The site on this DUF4174 domain-containing protein from Aquimarina posed a mixed chemical problem: a tryptophan and a methionine offered nonpolar surface, but lay among acidic and basic side chains that are costly to bury without partners. The binder was a nanobody, numbered here sequentially along its chain.

Target sequence: MKTLILLLTMLPIVSFSQDLDKHRWEDRLILVLADSYKNPKLVKQLKQFKNKSKSLEDRKLIVYQITPNSYQTGIDKNTSTKSNAVYKVYNPSNEDFKIILIGLDGSIKLKSNKVLLSTQIFDQIDQMPMRRQELRIKN

Starting nanobody: QLQLVESGGGLVQAGGSLRLSCTASGSPNIMGWFRQGPGKEREFVAYIIVGTGSTYYADSVKGRFTISRDNAKNTLYLQMNSLKSEDTAVYYCAAARFTRPKTTGVWGKGTRVTVSS

This is the structural model for those sequences.
């Protein structure tokens, strides 16, 4: 059965970093990684961002939900993008749950295997040098 | 608009030094350097906050690389000392201008640095 190989060659080969390159220098990222979209810690983590859209937008935060086989953008149900490379890059040890904060420069600023309060994440961002410069610059 | 032109890349032996330059047209809030090695993801190297002069470095380059800026020439520099083969990459100048709610980022075309062993 060689037809499976042909189907795989029709899929775009996209690394997680290629998908994320569009965010560098423009957006901060919250990566929520789990074994499935129904993982209890992932669900609890997304609830921390419910009704926080203005706080997320003000900090230029884009949330990604990432499983071993796909990812989604946002905190609500959305279309999944198939990828196994994305999960391997940020959860190579295959932890049950992980949350990662990526700054504007593309570097990891915070990493945890426990659910974080939205205020913990926001306070971390608000202490960053680039965030402090954003807050000093008026529209 | 905000535009960036890099220069200073080249071939250098391990242990050597090289200085990259990046001239900006416009008034960025933050300037920095990123690099992409063969078969690797683009990674952060260093940045400077234009208003304060404060500098920040990736751990892999601390103590070896120095970022600086000449305000009169509107030019960003990266002094690279004690170069290693793993520093081989295309180096990109980057700049950001903060506006609410968005940050506008701009990239240079890159300058290649090759460190031979």
């Amino acid at each position: 059965m060689k037809t499976l190989i042909l189907l795989l060659t029709m899929l775009p080969i996209v690394s997680f970093s290629q998908d994320l390159d569009k965010h560098r220098w423009e957006d901060r990222l919250i990566l929520v990684l789990a074994d499935s979209y129904k993982n209890p810690k992932l669900v609890k983590q997304l609830k921390q961002f419910k009704n926080k859209s203005k706080s997320l937008e003000d900090r230029k935060l884009i949330v990604y939900q990432i499983t071993p086989n796909s990812y989604q953008t946002g905190i609500d149900k959305n279309t999944s993008t198939k990828s196994n490379a994305v999960y391997k890059v940020y959860n190579p040890s295959n932890e049950d749950f992980k949350i990662i904060l990526i700054g504007l420069d593309g570097s990891i600023k915070l990493k945890s295997n426990k659910v974080l309060l939205s205020t913990q994440i926001f306070d971390q961002i608000d202490q960053m040098p680039m965030r402090r410069q954003e807050l000093r610059i008026k529209n | 608009q905000l535009q960036l032109v890099e220069s200073g890349g080249g071939l250098v032996q391990a242990g050597g030094s090289l200085r990259l330059s990046c001239t900006a047209s416009g008034s960025p809030n933050i300037m920095g350097w990123f690099r992409q090695g063969p078969g690797k993801e683009r990674e952060f190297v260093a940045y400077i906050i234009v208003g304060t002069g404060s500098t920040y470095y990736a751990d892999s380059v601390k103590g070896r690389f120095t970022i600086s800026r000449d305000n009169a020439k509107n030019t960003l520099y990266l002094q690279m000392n004690s170069l290693k083969s793993e520093d081989t990459a295309v180096y990109y100048c980057a700049a950001a201008r903060f506006t609410r709610p968005k940050t506008t980022g701009v990239w240079g075309k890159g300058t290649r640095v090759t460190v031979s062993s």

All structures were computed, and each edit's effect was judged from a predicted interface rather than measured.

Initially, binder I30, F34, A94 and A96 surrounded target W25, while binder I30, Y47 and F98 lay against target M130. The binder's third complementarity-determining loop, CDR3, also reached target D58 and K60. Each variant was built on, and compared with, the best design so far, called the baseline.

## Variant 1: K102R

K102R, in CDR3, left predicted binding essentially unchanged and was not kept. The lysine had only grazed target K60, whereas the arginine formed a salt bridge with target E26. Binder R100 lost a backbone hydrogen bond to target N139, which may have offset the gain.

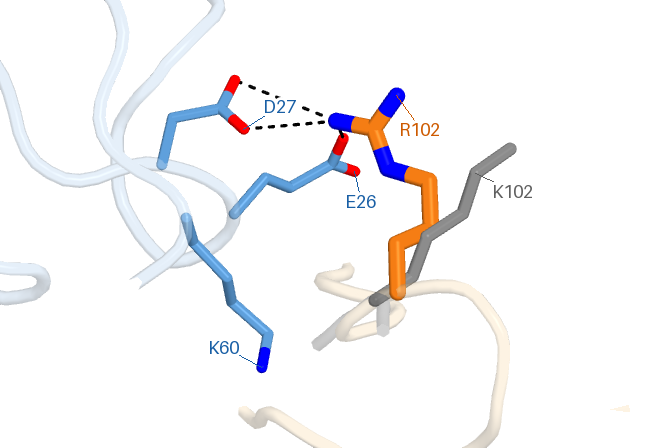
K102R beside target E26, D27 and K60, with the old side chain gray, the new one orange and target residues blue. Throughout, dashed lines are the polar contacts of just the one model drawn; the text goes by what most predictions agree on, which may be fewer bonds.

## Variant 2: A95W

A95W, at the base of CDR3, scored about level with the baseline and was set aside. Both residues hydrogen-bonded to target W25 through the backbone, so the indole apparently added little. Binder E41 and T103 gained contacts with target F16 and E26, respectively, while binder R100 again lost its bond to target N139.

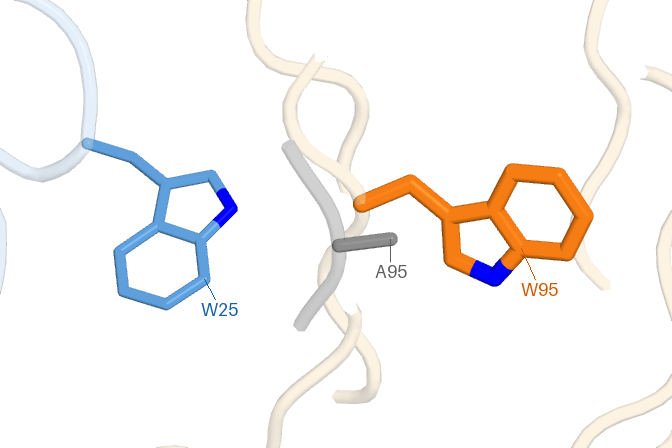
A95W shown with target W25.

## Variant 3: I30M and G32D

I30M and G32D, in the CDR1 region, came out far behind in the prediction. Binder I30 had rested on target W25 and M130, with G32 at the fringe of W25; the variant could not be placed reliably. An aspartate crowded against the indole was a plausible cause, though neither edit was tested alone.

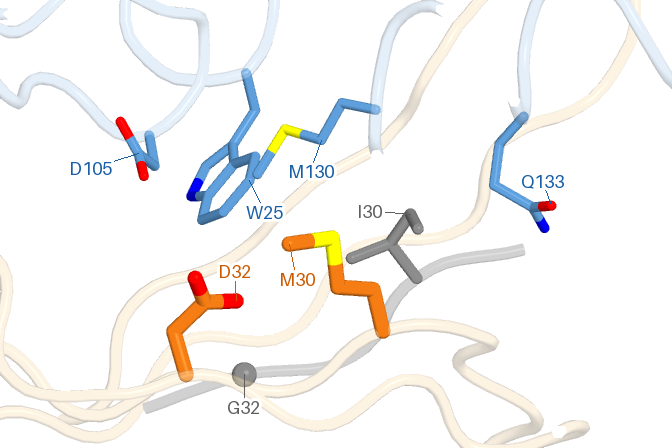
I30M and G32D with target W25, D105, M130 and Q133.

## Variant 4: N29G and G32N

Predicted binding was greatly reduced by N29G with G32N. These binder positions had only skimmed target I137 and W25, respectively, yet no dependable binding mode remained. Both variants that replaced G32 fared badly, suggesting little room there, although their companion edits could have been responsible.

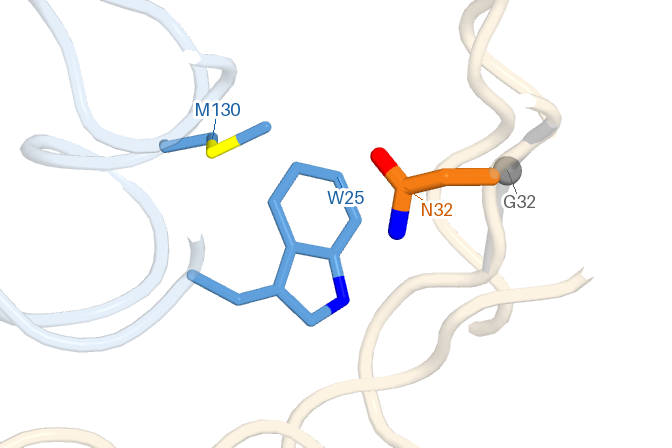
G32N laid onto the baseline's pose, with target W25 and M130.

## Variant 5: P101S and T103I

The CDR3 pair P101S and T103I improved predicted binding and became the baseline. Serine gave up proline's backbone hydrogen bond to target K60. Where threonine had met only K60, however, isoleucine also reached target E26, L104 and E134. This broader packing may have outweighed the lost bond, but the edits were not separated.

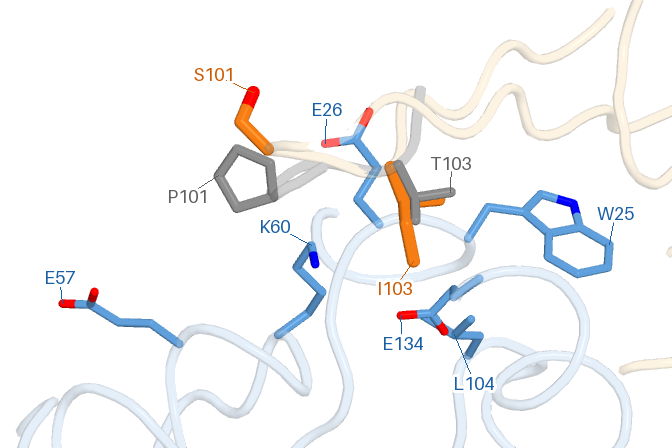
T103I and P101S with target residues including E26, K60, L104 and E134.

## Variant 6: I30V and T104K

I30V with T104K scored above the baseline, and both were carried forward. The smaller valine still touched target W25 and M130, and the CDR3 lysine, like the threonine, hardly reached target E26. The contacts did not explain the gain.

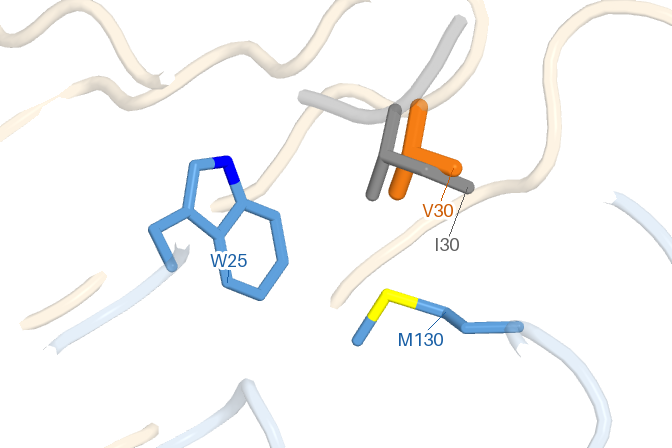
I30V beside target W25 and M130.

## Variant 7: V30K and S101E

V30K with S101E was expected to reduce affinity sharply. Binder V30 had sat against target W25 and M130, and S101 had brushed target K60; afterward, the nanobody's placement was uncertain. Putting a charge on that nonpolar patch was probably costly, though the glutamate may have contributed.

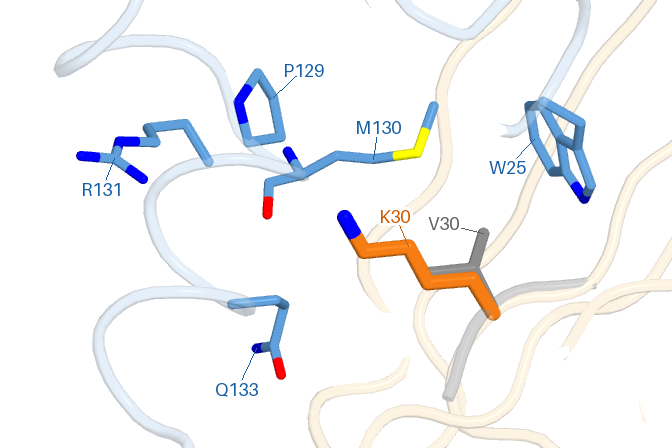
V30K laid onto the baseline's pose, near target W25, P129, M130, R131 and Q133.

## Variant 8: F98L

F98L, in CDR3, came out ahead in the prediction and joined the baseline. Leucine retained the ring's contacts with target M130 and Q133 but released E134 and I137. Binder A96 and I103 also lost some packing.

In exchange, binder R42 and R100 gained salt bridges with target D21 and D58, respectively, and binder T99 gained a backbone hydrogen bond to target K60. The smaller hydrophobe may have let the loop settle nearer its polar partners.

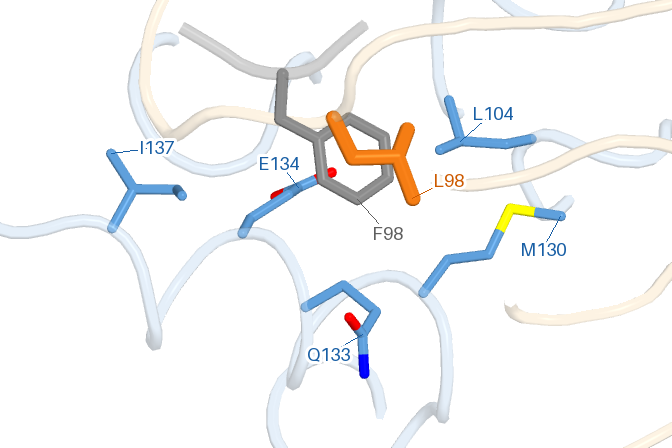
F98L among target L104, M130, Q133, E134 and I137.

## Variant 9: S101T and G105Y

S101T with G105Y was far inferior by the score. In the baseline, these CDR3 residues made backbone hydrogen bonds to target K60 and E26, respectively; the variant had no trustworthy pose. Tyrosine's bulk or threonine's branching may have distorted the loop.

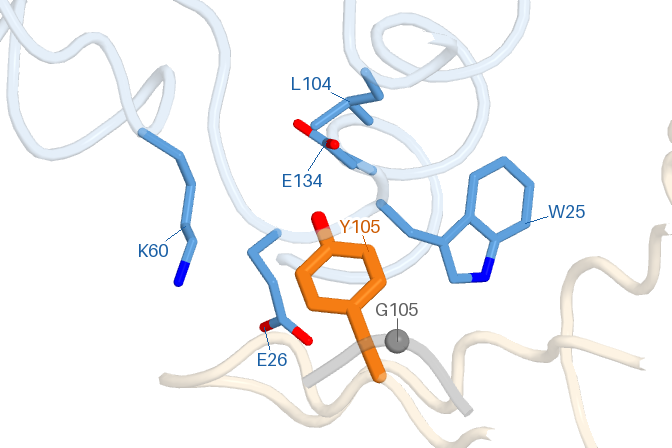
G105Y with target W25, E26, K60, L104 and E134.

## Variant 10: R100N and I103M

R100N and I103M together reduced predicted binding. Binder R100 had paired with target D58 and leaned on L135, despite lying near the like charge of target R131. Asparagine made only glancing contacts, and methionine loosened isoleucine's hold on target K60. A new hydrogen bond from binder S101 to target N139 apparently did not compensate.

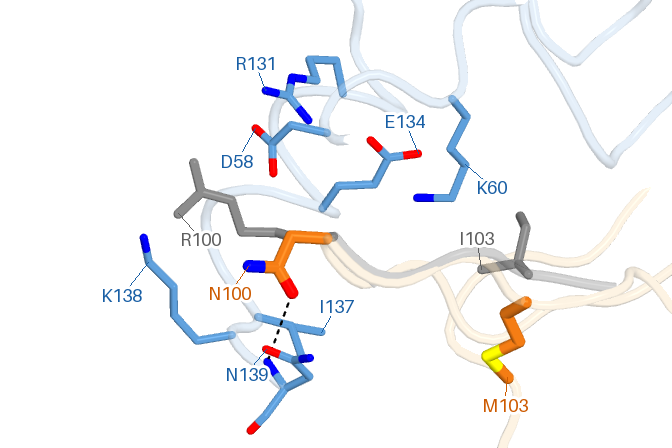
R100N and I103M with target residues including D58, K60, R131 and N139.

## Variant 11: V30E

V30E alone scored far below the baseline. Valine had lain against target W25, whereas glutamate left the complex without a convincing arrangement. Alongside the lysine variant, this suggested that the patch disfavored charge of either sign, presumably because charged groups must shed water to fit there.

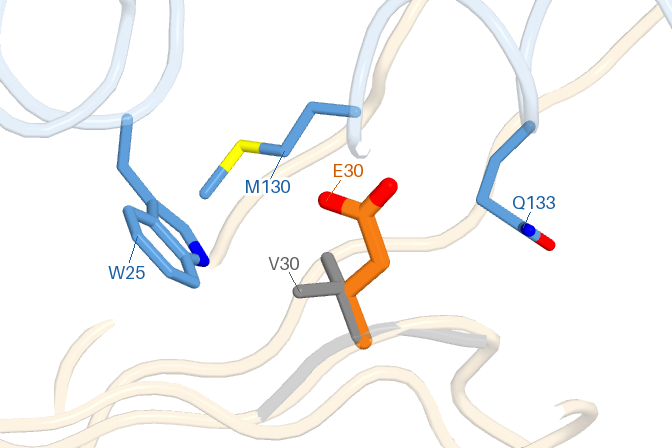
V30E laid onto the baseline's pose, with target W25, M130 and Q133.

## Variant 12: V30I and L98F

Restoring two starting residues, V30I and L98F, greatly reduced predicted binding. Isoleucine added contact with target M130, and phenylalanine traded M130 for target E134 and I137. The polar links to target D21, D58 and K60 that had arrived with F98L disappeared. Extra packing seemed a poor substitute for them, although the contacts did not account for so large a drop.

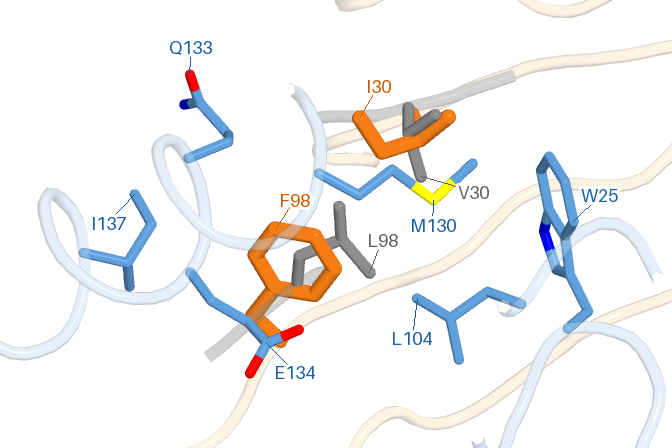
L98F and V30I with target residues including W25, M130, E134 and I137.

## Variant 13: V30A and S101T

V30A with S101T came out behind in the prediction. Alanine touched target M130 instead of W25, and threonine lost serine's backbone hydrogen bond to target K60. Binder T99 and R100 also lost their links to target K60 and D58. Alanine may have been too short, or threonine awkward for the loop.

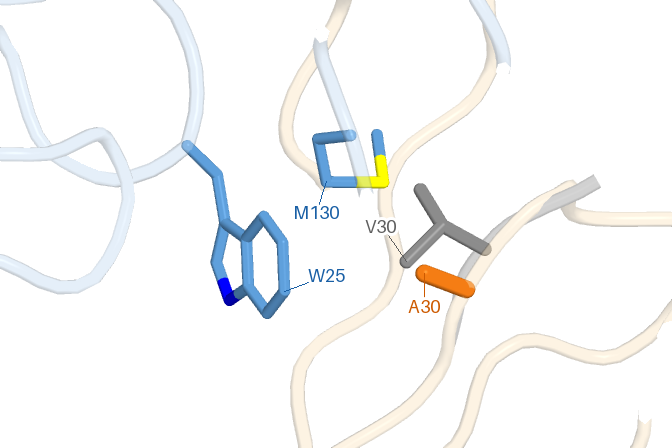
V30A beside target W25 and M130.

## Variant 14: M31L and R100E

M31L and R100E were expected to reduce affinity. In CDR1, methionine had been marginal to target W25, and leucine found no consistent partner. The charge reversal in CDR3 removed the salt bridge to target D58 and the packing on L135, which probably mattered more than relieving repulsion from target R131.

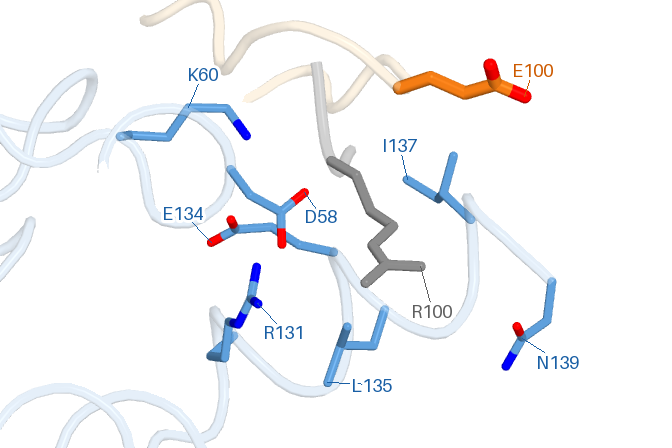
R100E with target residues including D58, K60, R131 and L135.

## Variant 15: G105H

G105H, late in CDR3, was inferior by the score. Glycine had made a backbone hydrogen bond to target E26; histidine lay against E26 and hydrogen-bonded to it and to the target's W25 backbone. However, binder Y47 and A95 lost their interactions with W25, and binder L98 left target Q133. The new bonds seemed to come at the expense of the central fit.

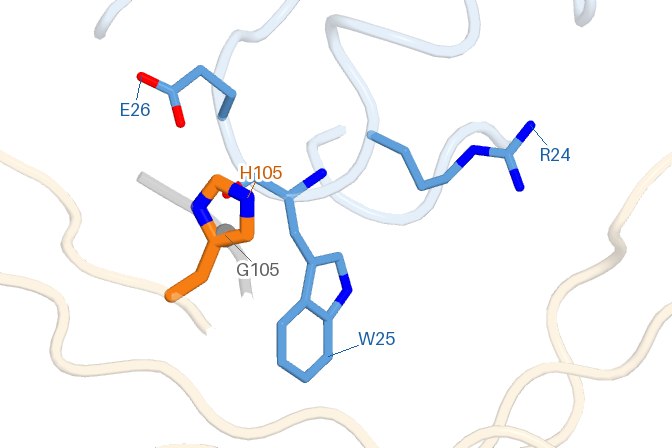
G105H beside target R24, W25 and E26.

## Variant 16: R100H and S101Y

R100H with S101Y scored below the baseline. Histidine stayed against target L135 but offered D58 a hydrogen bond in place of a salt bridge. Tyrosine met target N139 instead of bonding to K60, which binder I103 also released. A mostly neutral histidine and a looser hold on K60 could each have contributed.

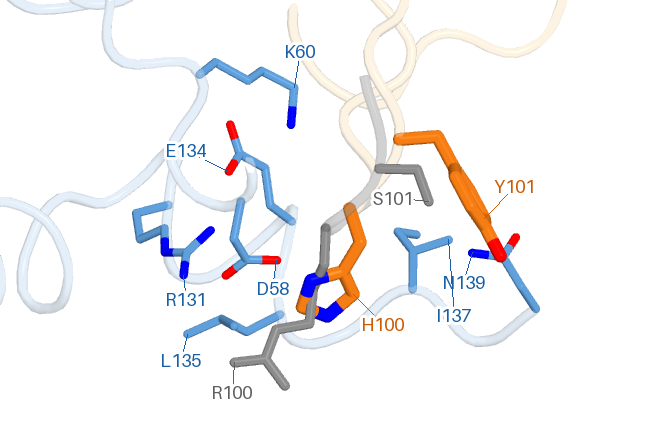
R100H and S101Y with target residues including D58, K60, L135 and N139.

## The resulting design

Variant 8 was the best overall. Carrying I30V, F98L, P101S, T103I and T104K, it came out far ahead of the start in the prediction, with a confidently modelled interface.

Final nanobody: QLQLVESGGGLVQAGGSLRLSCTASGSPNVMGWFRQGPGKEREFVAYIIVGTGSTYYADSVKGRFTISRDNAKNTLYLQMNSLKSEDTAVYYCAAARLTRSKIKGVWGKGTRVTVSS

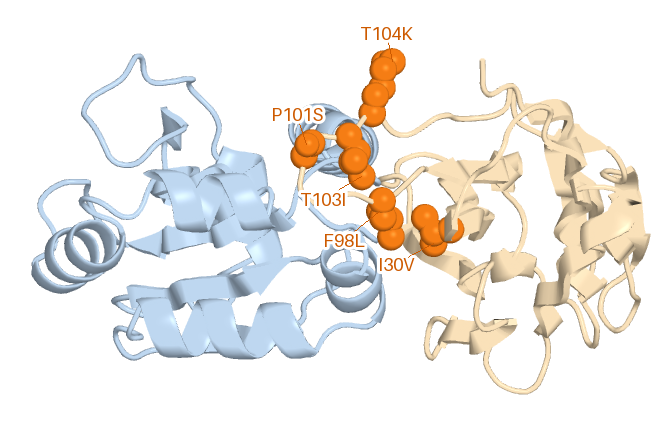
The final complex, with the target pale blue, the binder pale orange and side chains that differ from the start as orange spheres.

## What the predictions favored

The predictions favored a nonpolar enclosure for target W25, formed by binder V30, F34, Y47, A94 and W107, with binder Y47 and L98 covering target M130. Valine at binder position 30 featured in the best designs, and leucine outscored phenylalanine at 98.

Around that core, they favored salt bridges from binder R42, R100 and K102 to target D21, D58 and D27, respectively. Binder T99 and S101 held target K60 through backbone hydrogen bonds, aided by a branched hydrophobe at 103, while binder G105 bonded to target E26.

The changes to avoid, by these predictions, were charge at binder position 30, bulk at 105 and, on evidence from paired edits only, replacing G32, R100 or S101. Added contacts did not pay when they displaced the interactions around target W25, D58 or K60.